# Designing a minibinder for a putative aspartyl protease from Mucilaginibacter

An arginine in a surface loop marks this site on a putative aspartyl protease from Mucilaginibacter, offering a positive charge, hydrogen bonds and a long side chain to lie against.

Target sequence: MSYNLKVLTNGLVICEISVVNPGTGKTATCNALIDTGAEITLLCPSVFDELEFNDNQLAEGGTSSLDGDGKSKVAIVDMKLPSTNWTSFRTLVYRKDISKRVEYDAIIGVNILRNYQFVYHGAKKTAWLDEV

Starting 78-residue binder: QKNKDFKYEEVDMDIDKERNFKVIVYETLIPFDFDDKDLSLYYFEFKKKDKLYVFLIQAKNLKDAIKEAKKKIRKILQ

Computed backbone of the complex, before any changes:
């Protein structure tokens, strides 16, 4: 199964995602950057907070060894590509500020990407995920 | 979709002498607290009457995580 991704003119690989609070079904949609340089998967605070996690669904993880930030809220979501049957079931996400870019509000890191063949052809402006 | 960040396990929880529940637990296989790697993250799912309750519990091992999960389930069952 192959899942097409969008390659922007600047070369960034973007996809629209739906993230779901598994306890309530509360859902948010946003754009995510595909980032093989990110060890973890991030949601910006506005997207994360839209999911309305209760305190029992939250933990705090230290990330200062990764990016110099202190502690960040973490939660479990289900993540989907809305126009496909792609689903990342029970995915760990961190609540973190993402740089001031309009192109994305989330970062999909290697904790997800390592489960797929990620193909990026910069000259052709094509990218996709293959099930392995 | 398989998620390699967690290992999955069904756990029987004896809440009291008369109540036992099967609960799904996912244990992180990567650090979630990169500054304190002795901690693991446990994600518990508890279902009662079509409602799914989910808990994230930070603990050093599964036995301690189960103790905390039992406390939360007892409160739900009150």
């Amino acid at each position: 199964m192959s899942y097409n991704l969008k390659v922007l003119t600047n070369g960034l690989v973007i996809c629209e995602i739906s993230v779901v609070n598994p306890g309530t079904g509360k859902t948010a949609t946003c754009n995510a950057l595909i980032d093989t340089g990110a060890e973890i998967t991030l949601l910006c605070p506005s997207v994360f907070d839209e999911l309305e996690f209760n305190d029992n669904q939250l933990a705090e993880g230290g990330t200062s060894s990764l990016d110099g930030d202190g502690k960040s809220k973490v939660a479990i979501v289900d993540m989907k590509l809305p126009s496909t049957n792609w689903t990342s079931f029970r995915t760990l996400v961190y609540r973190k500020d993402i740089s001031k870019r309009v192109e994305y509000d989330a970062i999909i890191g290697v904790n997800i990407l390592r489960n797929y063949q990620f193909v990026y052809h910069g000259a052709k402006k094509t990218a996709w995920l293959d099930e392995v | 979709q398989k998620n390699k960040d967690f290992k999955y396990e069904e756990v029987d929880m004896d809440i009291d002498k008369e109540r036992n529940f099967k609960v799904i637990v996912y244990e992180t296989l990567i650090p979630f607290d990169f500054d304190d790697k002795d901690l693991s993250l446990y994600y518990f799912e508890f279902k009662k009457k079509d409602k799914l309750y989910v808990f994230l519990i930070q603990a050093k091992n599964l036995k301690d995580a189960i103790k905390e999960a039992k406390k939360k389930i007892r409160k739900i069952l009150q």

That arginine, target Arg90, meets binder Asn3, Tyr43 and Glu45. Binder loop residues Phe32 to Asp35 follow the target from Glu60 to Leu66, and the binder's fourth strand runs beside target Asn56 to Ala59. All structures and binding effects here are computed predictions, not experimental measurements.

Design 1. The substitutions p.Ile30Phe/p.Glu45Leu give a large predicted loss against the start. Originally, binder Ile30 rests on target Asn111 and binder Glu45 forms a salt bridge with target Arg90. Leucine cannot pair with a charge, a plausible cause, but the variant cannot be placed reliably, so its contacts are unknown.

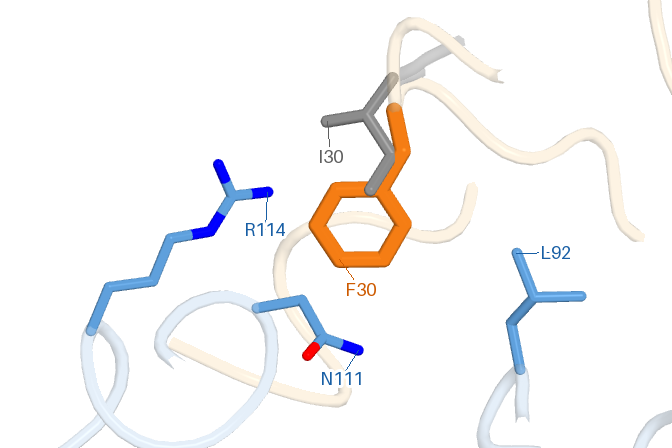
The p.Ile30Phe variant overlaid on the earlier pose, with the old side chain gray, the new one orange and target Leu92, Asn111 and Arg114 blue. The close-ups each come from a single predicted structure, whose polar contacts are dashed; the discussion ignores those that don't recur across predictions.

Design 2. With p.Phe55Tyr/p.Leu56Asn, the modelled interface deteriorates. Either ring at binder position 55 touches target Asn56. Binder position 56, however, trades broad packing, including target Val74, Ala75 and Ile76, for hydrogen bonds to the target backbone. A polar amide probably suits this nonpolar patch poorly.

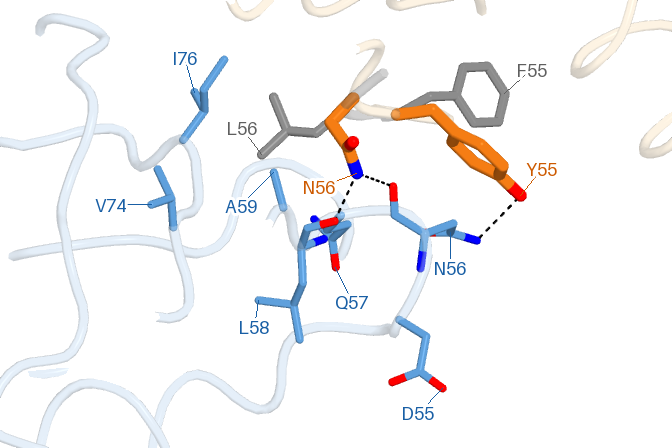
Substitutions p.Phe55Tyr/p.Leu56Asn beside target Asn56, Leu58, Val74 and Ile76.

Design 3. The combination p.Asp33His/p.Phe34Tyr/p.Leu52Asn is predicted to be harmless, without a gain, and is not kept. Binder Tyr34 leaves target Ile40 and Leu66 for Glu60, while binder Asn52 bonds to the backbone of target Pro22. Binder His33 takes over the backbone pairing with target Gly62, perhaps cushioning the rearrangement.

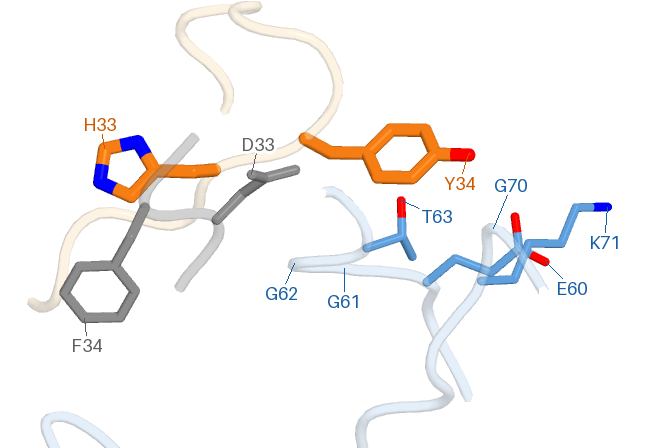
Substitutions p.Asp33His/p.Phe34Tyr near target Glu60 to Thr63, with the old binder overlaid on the new pose.

Design 4. After p.Asn3Leu/p.Tyr26His/p.Phe55Met, predicted binding is essentially unchanged, and the start remains the running best. Binder Leu3 replaces hydrogen bonds to target Phe89 and Arg90 with packing. Binder His26 loses target Phe89, and binder Met55 only grazes target Asn56. New packing on target Leu92 and Pro22 may compensate.

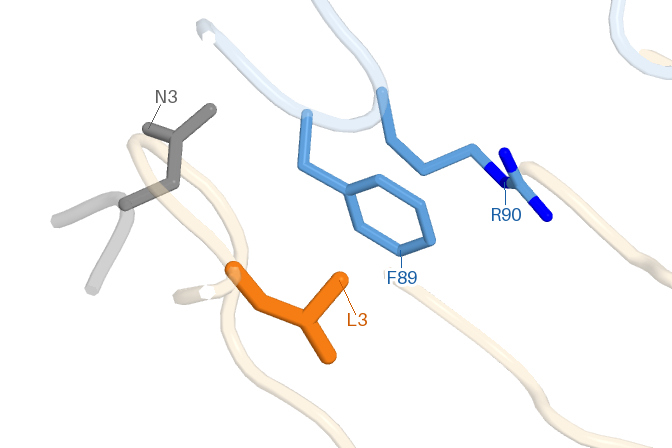
Substitution p.Asn3Leu beside target Phe89 and Arg90.

Design 5. The pair p.Asp50Gly/p.Gln58Pro brings a predicted gain and becomes the running best. Binder Pro58 stays against target Ala59 but loses glutamine's hydrogen bond to target Glu60; binder position 50 has no lasting contact before or after. The contacts do not explain the gain, though proline may restrain the backbone and glycine may ease a turn.

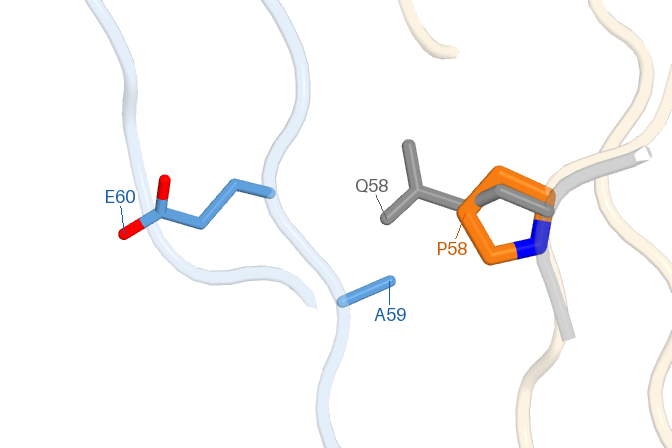
Substitution p.Gln58Pro beside target Ala59 and Glu60.

Design 6. Together, p.Thr28Asn/p.Phe32Leu/p.Pro58Ile are predicted to destabilize the complex. Binder Ile58 still touches target Ala59, and binder Asn28 scarcely reaches target Leu92. Binder Leu32 exchanges contacts with target Gly61 and Tyr94 for backbone pairing with Gly62, while binder Asp33 loses both glycines. This loop shift may be responsible, as may losing the proline.

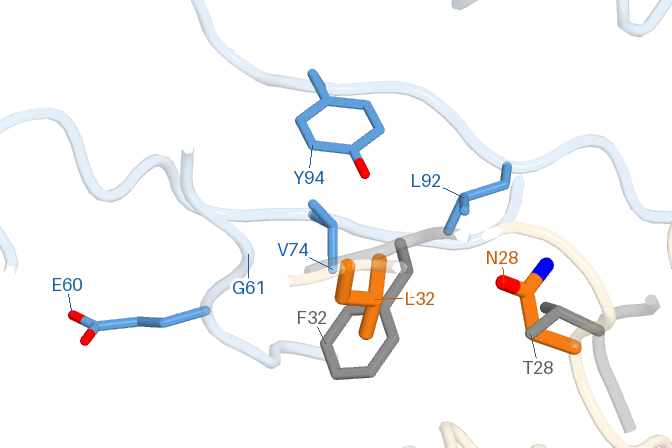
Substitutions p.Thr28Asn/p.Phe32Leu near target Gly61, Leu92 and Tyr94.

Design 7. A predicted loss follows p.Ile30Gly/p.Phe32Asn/p.Phe34Leu. These binder loop positions previously cover target Asn111, Gly61, Ile40 and Leu66; their replacements merely brush the surface. Less nonpolar contact is a likely cause, though no single substitution can be blamed.

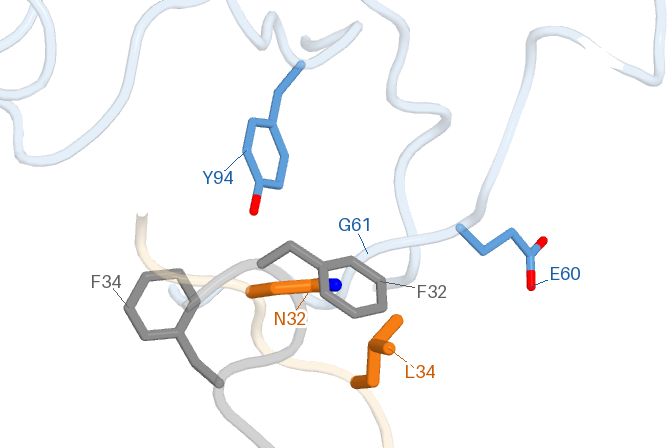
Substitutions p.Phe32Asn/p.Phe34Leu near target Glu60, Gly61 and Tyr94, with the old binder overlaid on the new pose.

Design 8. The pair p.Phe32Leu/p.Glu45Asn is predicted to be very harmful. Binder Leu32 moves from target Gly61 to pack against Leu92 and Tyr94, and binder Asp33 again loses its hold. Neutral Asn45 in the binder's third strand hardly reaches target Arg90. The missing salt bridge may explain why the loss exceeds that of design 6.

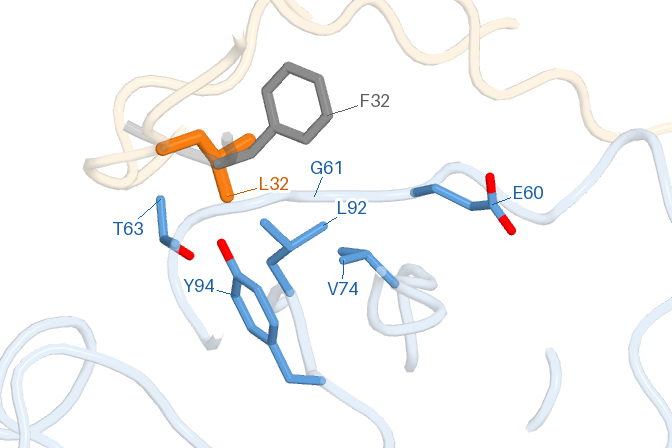
Substitution p.Phe32Leu among target Gly61, Leu92 and Tyr94.

Design 9. With p.Lys4Glu/p.Asp33Glu, the modelled interface deteriorates. Binder Glu4 largely withdraws from target Asn115. Binder Glu33 loses aspartate's hydrogen bond to target Gly62, and neighbouring Phe34 loses backbone bonds to target Gly62 and Ser65. Glutamate keeps aspartate's charge, so its extra length may be what disturbs the loop.

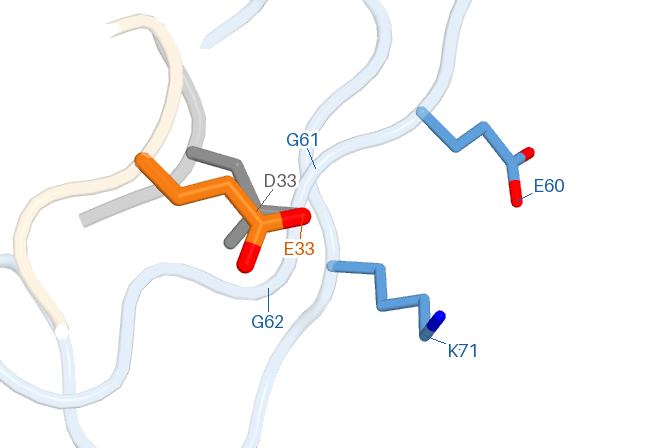
Substitution p.Asp33Glu near target Gly61, Gly62 and Lys71.

Design 10. The substitutions p.Asn3Phe/p.Ile30Asn/p.Phe34His give a predicted loss. The ring of binder Phe3 cannot reproduce asparagine's hydrogen bonds to the backbone of target Phe89 and Arg90. Binder Asn30 and His34 both lose steady contact. Since design 4 tolerates replacing Asn3, these two may matter more.

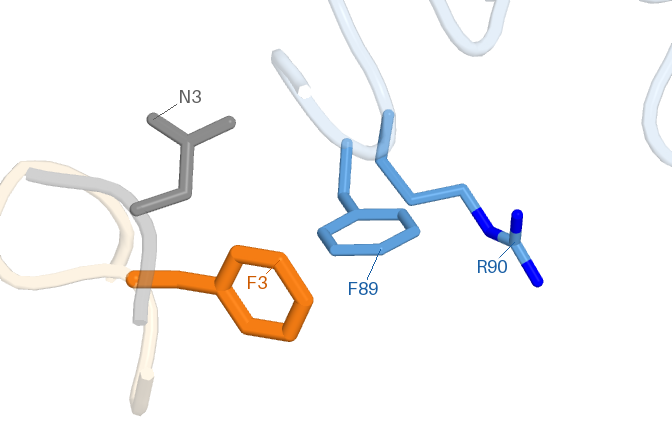
Substitution p.Asn3Phe beside target Phe89 and Arg90.

Design 11. Introducing p.Phe34Pro/p.Asp35Tyr/p.Leu52His is predicted to destabilize the complex. Binder Pro34, lacking an amide hydrogen, no longer pairs with target Gly62. Binder Tyr35 touches that glycine but forfeits aspartate's hydrogen bonds to target Thr63, Ser64 and Ser65. Contacts from binder His52 to target Pro22 and Gly23 apparently cannot compensate.

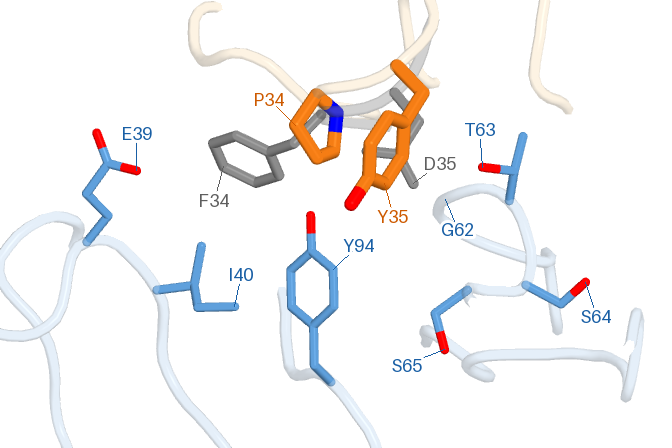
Substitutions p.Phe34Pro/p.Asp35Tyr near target Ile40 and Gly62 to Ser65.

Design 12. With p.Phe6Asp/p.Phe34Tyr/p.Glu45His, the modelled interface deteriorates sharply. Binder Asp6 gives up packing on target Ile76, and binder Tyr34 keeps its bond to target Gly62 but leaves Ile40 and Leu66. Binder His45 loses the salt bridge to target Arg90, again suggesting that this charge pair matters.

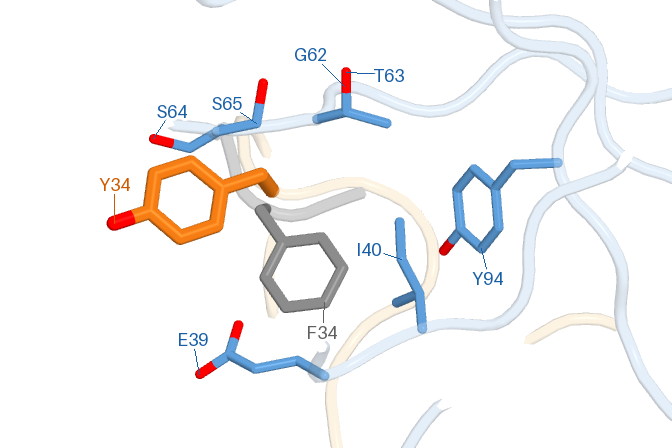
Substitution p.Phe34Tyr near target Ile40, Gly62 and Ser64.

Design 13. The combination p.Glu9Thr/p.Val54Pro/p.Arg74Tyr is predicted to be helpful and becomes the running best. Binder Pro54, in the fourth strand, keeps valine's contact with target Gln57 and adds Gly23, while binder Leu41 gains target Leu92. Proline may fit more snugly, but binder positions 9 and 74, though without steady target contacts, could contribute through the fold.

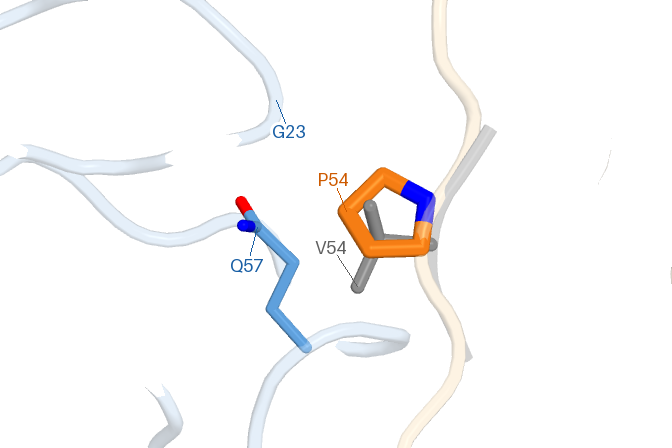
Substitution p.Val54Pro beside target Gly23 and Gln57.

Design 14. The pair p.Phe6Leu/p.Asp33Glu is predicted to be harmful. Binder Leu6 shifts from target Ile76 to Arg90. As in design 9, binder Glu33 only skims target Gly62 and binder Phe34 loses its backbone bonds, supporting the inference that glutamate fits this loop badly.

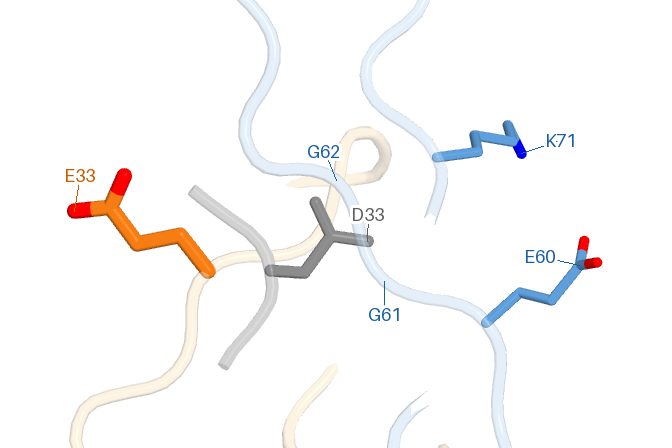
Substitution p.Asp33Glu beside target Glu60, Gly61 and Gly62.

Design 15. Making p.Asp33Phe/p.Asp35Thr produces a predicted loss. Binder Phe33 finds new packing on target Glu39, Ile40 and Tyr94, but binder Thr35 lacks the hydrogen bonds to target Thr63 through Ser65. The added aromatic contact seems unable to replace that polar network.

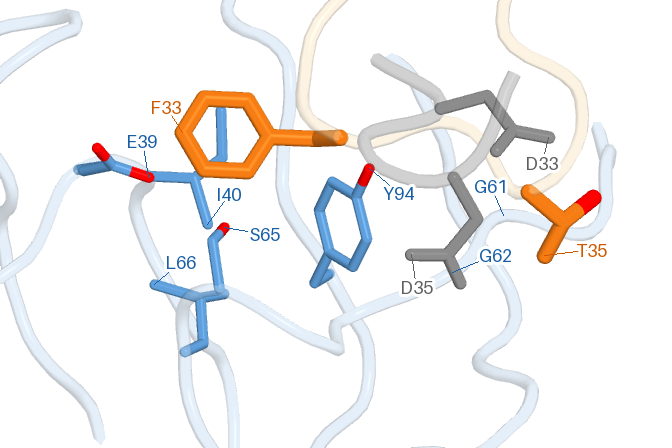
Substitutions p.Asp33Phe/p.Asp35Thr near target Glu39, Ile40, Gly62 and Tyr94.

Design 16. With p.Lys4Pro/p.Asp5Asn, the modelled interface improves, and both substitutions join the running best. Binder Pro4 retains contact with target Asn115. Binder Asn5 exchanges a salt bridge with target Arg114 for hydrogen bonds to Asn115 and the Asn111 backbone. An amide can both donate and accept such bonds, which may suit this helix; proline may also steady the binder loop.

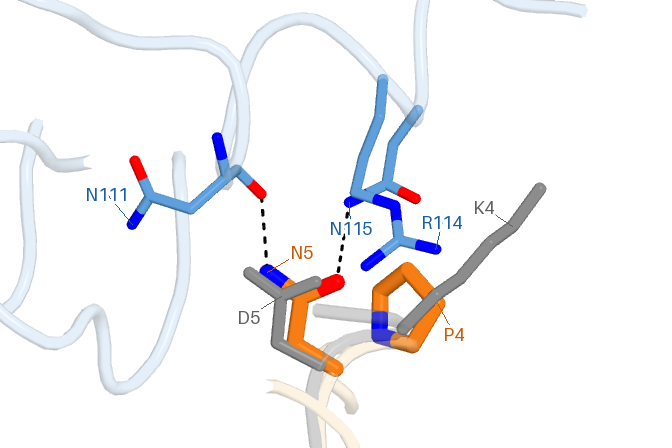
Substitutions p.Lys4Pro/p.Asp5Asn beside target Asn111, Arg114 and Asn115.

Design 17. Together, p.Asp12Asn/p.Phe32Leu are predicted to destabilize the complex greatly. Binder Leu32 leaves target Glu60 and Gly61 to lie on Leu92 and Tyr94, and binder Asp33 loses its side-chain bond to target Gly62. The phenylalanine ring may keep this loop aligned. Binder position 12 makes no consistent contact in either form.

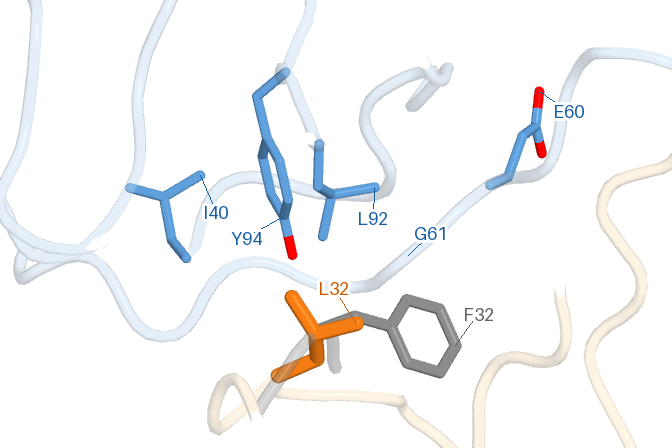
Substitution p.Phe32Leu near target Glu60, Gly61, Leu92 and Tyr94.

Design 18. The substitutions p.Phe32Leu/p.Asn61Ser bring a predicted loss. Binder Leu32 again drifts to target Leu92 and the loop rearranges, while binder position 61 stays off the interface. The loss is smaller than in design 17, so the accompanying substitutions may matter even without touching the target.

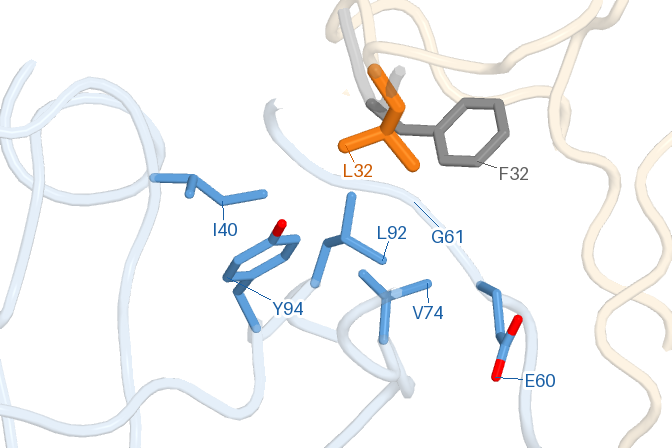
Substitution p.Phe32Leu among target Gly61, Val74 and Leu92.

Design 19. The pair p.Asp12Asn/p.Asp35Gly gives a large predicted loss. With no side chain, binder Gly35 loses all of aspartate's contacts with target Gly62 through Ser65. That is a likely cause, but binder Asn12, again without steady contact, also appears in design 17 and may share the blame.

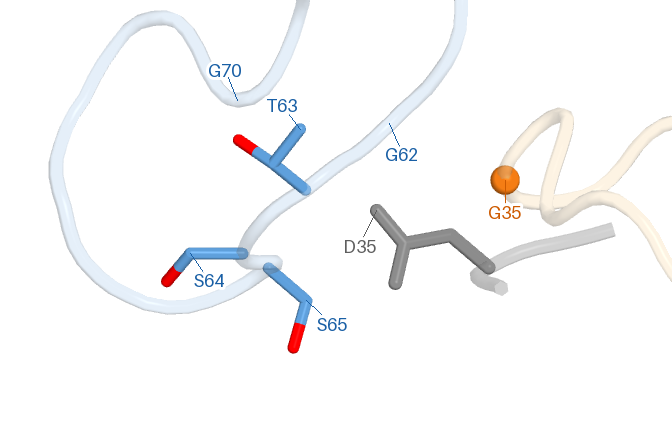
Substitution p.Asp35Gly beside target Gly62 to Ser65.

The overall best is design 16: QKNPNFKYTEVDMDIDKERNFKVIVYETLIPFDFDDKDLSLYYFEFKKKGKLYPFLIPAKNLKDAIKEAKKKIYKILQ

It carries p.Lys4Pro/p.Asp5Asn/p.Glu9Thr/p.Asp50Gly/p.Val54Pro/p.Gln58Pro/p.Arg74Tyr, a large predicted gain over the start, and its interface is modelled with confidence.

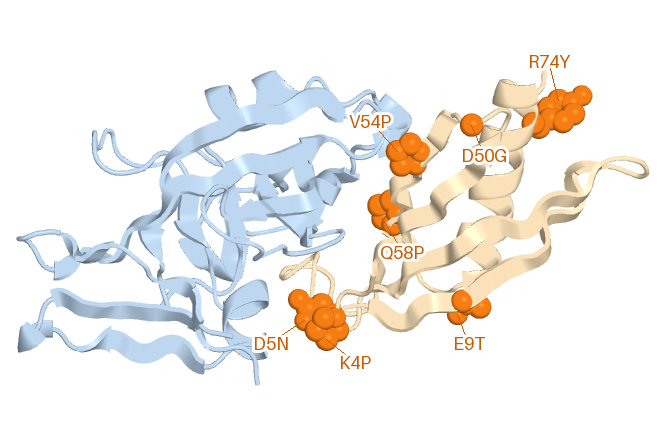
The final complex, with the target pale blue, the binder pale orange and side chains that differ from the start as orange spheres.

The predictions favor a binder with an acidic Glu45 facing target Arg90, and a nonpolar Leu56 on the target patch from Val74 to Ile76. In the binder loop, they favor aromatic Phe32 against target Gly61 and the short carboxylate of Asp35 accepting hydrogen bonds from target Thr63 to Ser65. Binder Asp33 and Phe34 hold target Gly62, although histidine and tyrosine are tolerated together in one design.

Predicted gains come around this core, with prolines at binder positions 4, 54 and 58 and an amide at position 5, none tested alone. The predictions argue against removing the charge at binder position 45, making 56 polar, shrinking 32, putting glutamate at 33 or replacing Asp35, even when the replacement makes new contacts.